Engineering an antibody Fv against a Chromatiaceae growth inhibitor

The target is a growth inhibitor protein from Chromatiaceae, or possibly one domain of it. Its binding site spans strands, loops and a short helical segment.

Target sequence: MQRMRFGMTCRRGDLVLVPFPFTDLSTEKRRPVLCLTDADGFGDFLAAAVTTKGHHVHGCSLDVSVIASGRLPSASWVRVDRLITLSQSLVSKTFGRVTPEFLADVIAKACERVGVKPQA

Starting Fv: VH: QVQLVQSGAEVKKPGSSVKVSCKASGYTSPYADISWVRQAPGQGLEYLGYINLHNGNTNYNEKFKGRVTITADKSTSTAYMELSSLRSEDTAVYYCARGALISPTGDDEEVWGQGTMVTVSS VL: DVVMTQSPLSLPVTLGQPASISCRSSQSLLFDEDVFLLNWFQQRPGQSPRRLIYKVSNRASGVPDRFSGSGSGTDFTLKISRVEAEDVGVYYCMQDLDFPFTFGQGTKLEIK

Antibody residues are marked HC (heavy chain) or LC (light chain), and unmarked residues belong to the target. Numbering runs sequentially along each chain, without an antibody numbering scheme. Initially, the HC loops face the stretch from V64 to L72, while the first LC loop lies against R30, R31, P32, T52 and P73. All structures and changes in binding described here are computed, and none is measured. Each design is built on the best design so far and compared with it.

1. When LC V35->S is introduced, the predicted complex with the target is weaker. The valine only grazes T52 and S74, yet with serine the antibody cannot be placed reliably on the target. Such faint contacts do not explain the loss, although valine may help shape its loop. The valine stays.

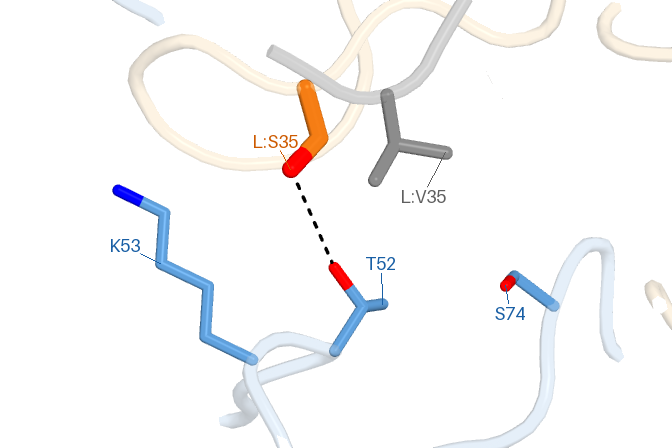
LC V35->S near T52, K53 and S74, with the old side chain gray, the new one orange and target residues blue. In every panel, a dashed line is a polar contact in that particular model; a bond that most other predictions lack is treated as absent in the text.

2. Following HC D33->Y, the antibody is predicted to bind more strongly. Aspartate forms a salt bridge with R71, whereas tyrosine both hydrogen-bonds to that arginine and lies against it. An aromatic ring can cover arginine's long side chain, which may outweigh the lost charge pair and a lost contact between LC F31 and S74. The replacement is kept.

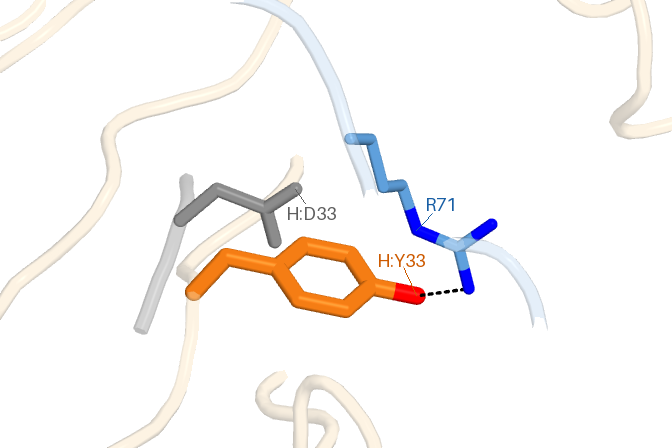
HC D33->Y beside R71.

3. In the LC F31->W variant, modelled binding is far weaker than in the best design so far. Phenylalanine nestles among L17, P32, T52, P73 and F95, but tryptophan yields no trustworthy bound structure. This largely nonpolar pocket is probably too tight for the larger ring, and phenylalanine is retained.

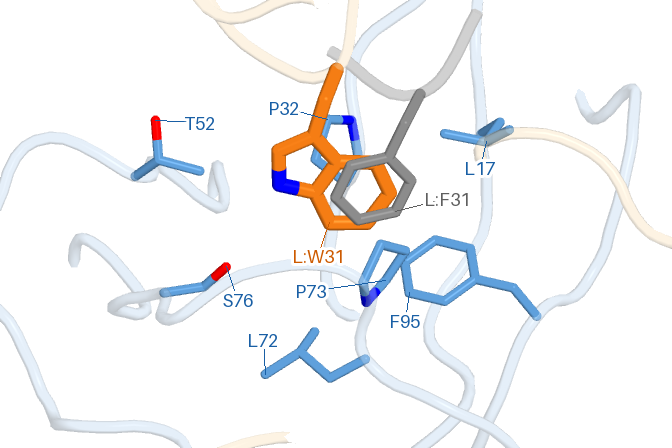
LC F31->W among L17, P32, T52, P73 and F95.

4. With LC E33->V in place, the computed complex is about as tight as before. Valine gives up the salt bridge to R31, keeps the backbone hydrogen bond with R30 and gains contact with F20. Nonpolar packing may offset the lost charge pair. The replacement is not adopted.

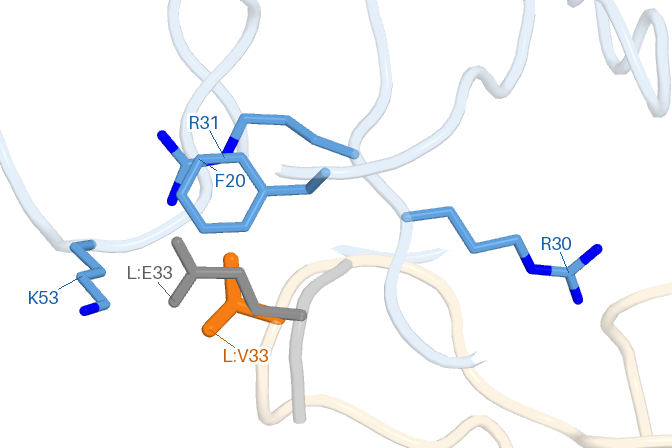
LC E33->V near F20, R30 and R31.

5. After HC H54->I, the antibody is expected to bind about as strongly as before. Both side chains rest on the helical residues V64 and S65, so extra hydrophobicity seems to add little here. Histidine remains.

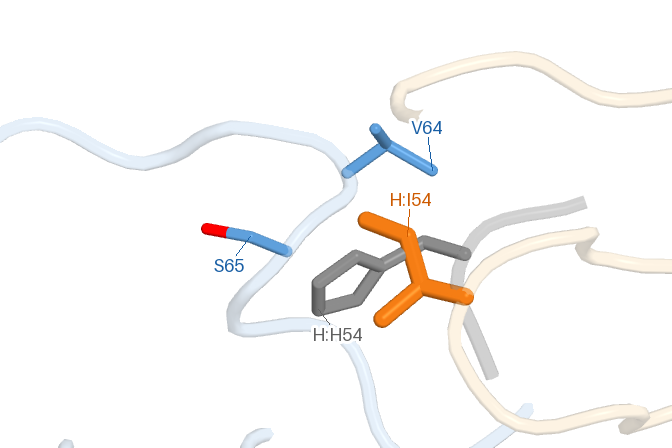
HC H54->I beside V64 and S65.

6. In the LC E33->N variant, predicted affinity roughly matches that of the best design so far. The salt bridge to R31 becomes a hydrogen bond, and the backbone bond with R30 persists. As with valine, this suggests that this one charge is dispensable, but with nothing gained the glutamate stays.

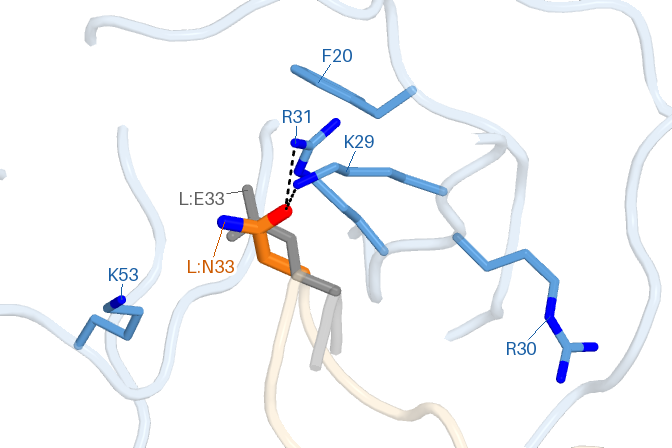
LC E33->N near K29, R30 and R31.

7. When HC G99->E is introduced, the modelled complex is tighter. Glycine has no lasting contact with the target, while glutamate reaches R71 and forms a salt bridge. HC Y47 gains a hydrogen bond to the same arginine and LC D96 loses its salt bridge to it, amid other shifts in packing. Glutamate may be the better-placed partner for this positive charge, and it is carried forward.

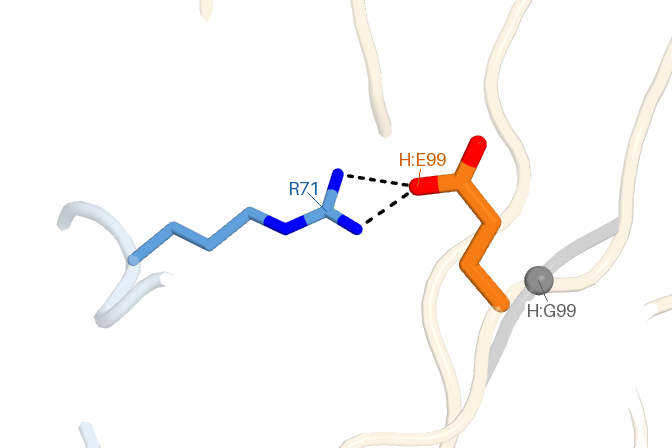
HC G99->E beside R71.

8. Following HC I102->L + HC S103->R, predicted binding is essentially unchanged. Leucine loses isoleucine's glancing contact with A75, and arginine brushes A75 where serine brushes S61 and D63. Despite some rearrangement elsewhere, both positions appear peripheral. Neither replacement is kept.

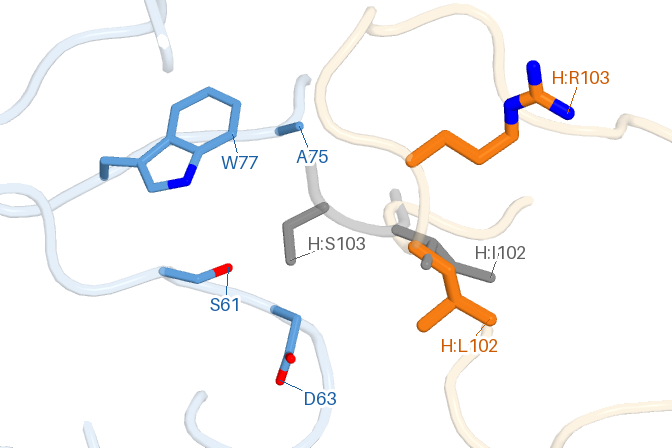
HC I102->L + HC S103->R near S61, D63, A75 and W77.

9. In the HC Y31->K + LC L37->Y variant, computed binding is stronger than in the best design so far. At HC 31, packing against S65 gives way to a salt bridge with D63. At LC 37, tyrosine keeps the P73 contact and adds packing and a hydrogen bond with S74, which loses its bond to LC K55. HC N52 also gains a hydrogen bond to the V64 backbone. Either replacement could account for the gain, and both are kept.

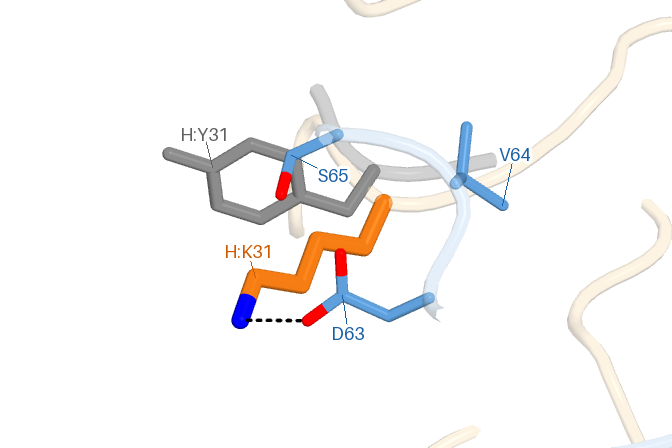
HC Y31->K near D63, V64 and S65.

10. When HC Y50->W is introduced, the predicted complex is about as tight as before. Tryptophan preserves the packing against R71 and extends it to G70, and HC S35 gains a hydrogen bond to R71. There seems to be room for the larger ring, but added contacts need not bring a benefit. Tyrosine stays.

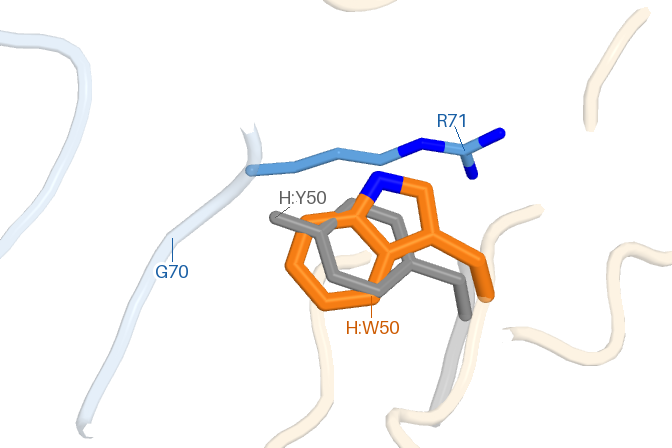
HC Y50->W beside G70 and R71.

11. Following HC Y33->F, the antibody is predicted to bind more weakly. The ring still lies against V64 and R71, but without the hydroxyl its hydrogen bond to the G70 backbone disappears. The bond from HC N52 to V64 goes too. Tyrosine thus appears to supply a polar anchor as well as a ring, and it is retained.

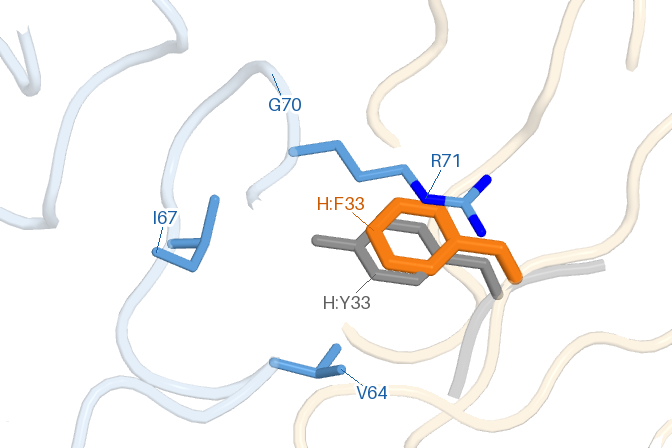
HC Y33->F near V64, I67, G70 and R71.

12. In the LC D32->S variant, expected binding falls far below that of the best design so far. Aspartate pairs with R31, hydrogen-bonds to both the backbone and side chain of T52, and fits against P32, T51 and T52. Serine keeps only the P32 contact, and neighbouring LC L30 and LC E33 lose contacts with R30. The carboxylate probably pins this loop to the target, and aspartate stays.

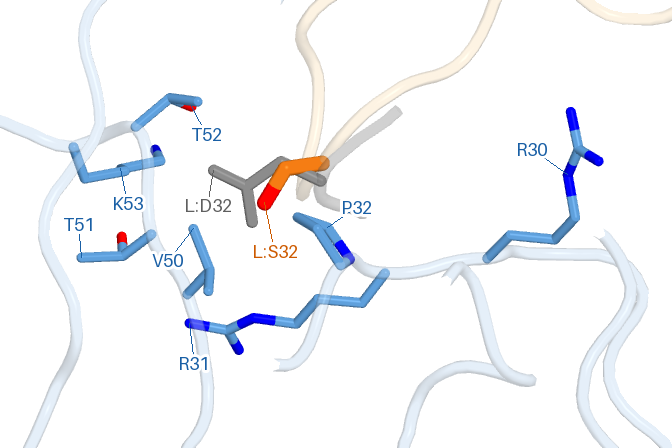
LC D32->S near R31, P32, T51 and T52.

13. With HC L101->Q in place, the modelled complex is about equally tight. Glutamine keeps the S74 contact and adds hydrogen bonds to the backbone of L72 and P73, while LC L30 loses its packing against R30. The new bonds may only repay the cost of stripping water from the amide. Leucine remains.

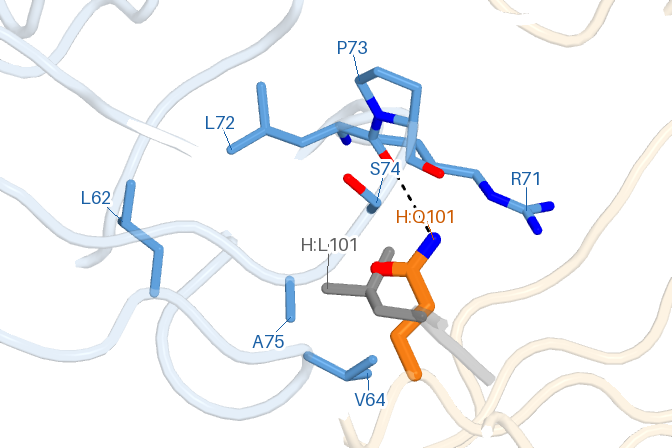
HC L101->Q near L72, P73 and S74.

14. After LC E33->N + LC D34->V, the antibody is predicted to bind far more weakly. Asparagine touches F20 and K29 but loses both the R31 salt bridge and the R30 backbone bond. At LC 34, either residue only skims K53. Since asparagine alone is tolerated in design 6, on an earlier background, the fault probably lies with valine or the combination. Removing two adjacent acids may disturb the loop or lessen its attraction to this basic patch. Both replacements are dropped.

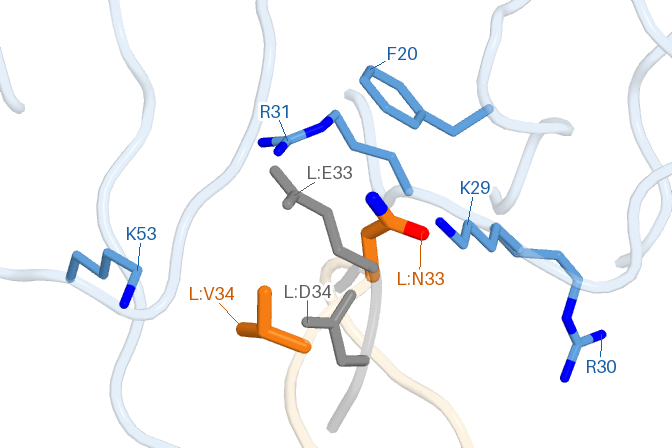
LC E33->N + LC D34->V near F20, K29, R30, R31 and K53.

15. In the HC E99->Q variant, computed affinity is lower than in the best design so far. The salt bridge with R71 becomes a hydrogen bond. Because the two side chains are nearly the same shape, the comparison points to charge as the useful feature. Glutamate is retained.

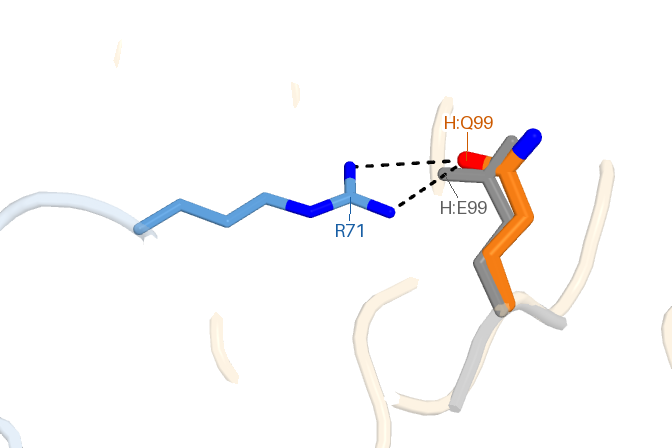
HC E99->Q beside R71.

16. When LC Y37->I is introduced, the predicted complex is tighter. Isoleucine keeps the P73 contact and gives up those with S74, so local contacts do not explain the gain. Elsewhere, HC Y50 meets G70 and HC P104 meets S61 and L62, while LC D32 leaves T51. The compact, beta-branched side chain may let the antibody settle more favorably, and it is kept.

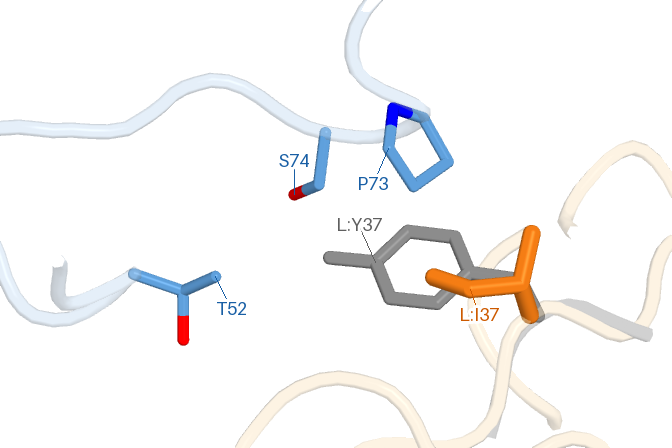
LC Y37->I near T52, P73 and S74.

Design 16 is the best overall, carrying HC Y31->K + HC D33->Y + HC G99->E + LC L37->I relative to the start. It is predicted to bind far more strongly than the starting Fv, and its interface is modelled with confidence.

Final Fv: VH: QVQLVQSGAEVKKPGSSVKVSCKASGYTSPKAYISWVRQAPGQGLEYLGYINLHNGNTNYNEKFKGRVTITADKSTSTAYMELSSLRSEDTAVYYCAREALISPTGDDEEVWGQGTMVTVSS VL: DVVMTQSPLSLPVTLGQPASISCRSSQSLLFDEDVFILNWFQQRPGQSPRRLIYKVSNRASGVPDRFSGSGSGTDFTLKISRVEAEDVGVYYCMQDLDFPFTFGQGTKLEIK

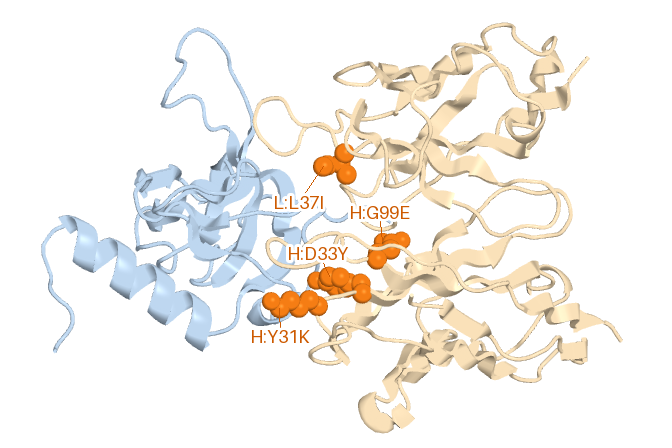
The whole final complex, with the target pale blue, the antibody pale orange and side chains that differ from the start shown as orange spheres.

The predictions favor a binder that holds two regions of this target. Around R71, they favor a negative charge at HC 99 and a tyrosine at HC 33, whose ring covers the arginine while its hydroxyl reaches the G70 backbone. Around R31, P32 and T52, they favor phenylalanine at LC 31 and aspartate at LC 32. Isoleucine is preferred to tyrosine at LC 37, against P73. Lysine at HC 31 complements D63, although its contribution is never isolated.

The changes to avoid are enlarging LC F31 to tryptophan, placing serine at LC 32 or LC 35, removing the acids at LC 33 and LC 34 together, and taking away the HC Y33 hydroxyl or the HC E99 charge. HC 50, 54 and 101 to 103 tolerate the replacements tried, with no predicted gain in binding.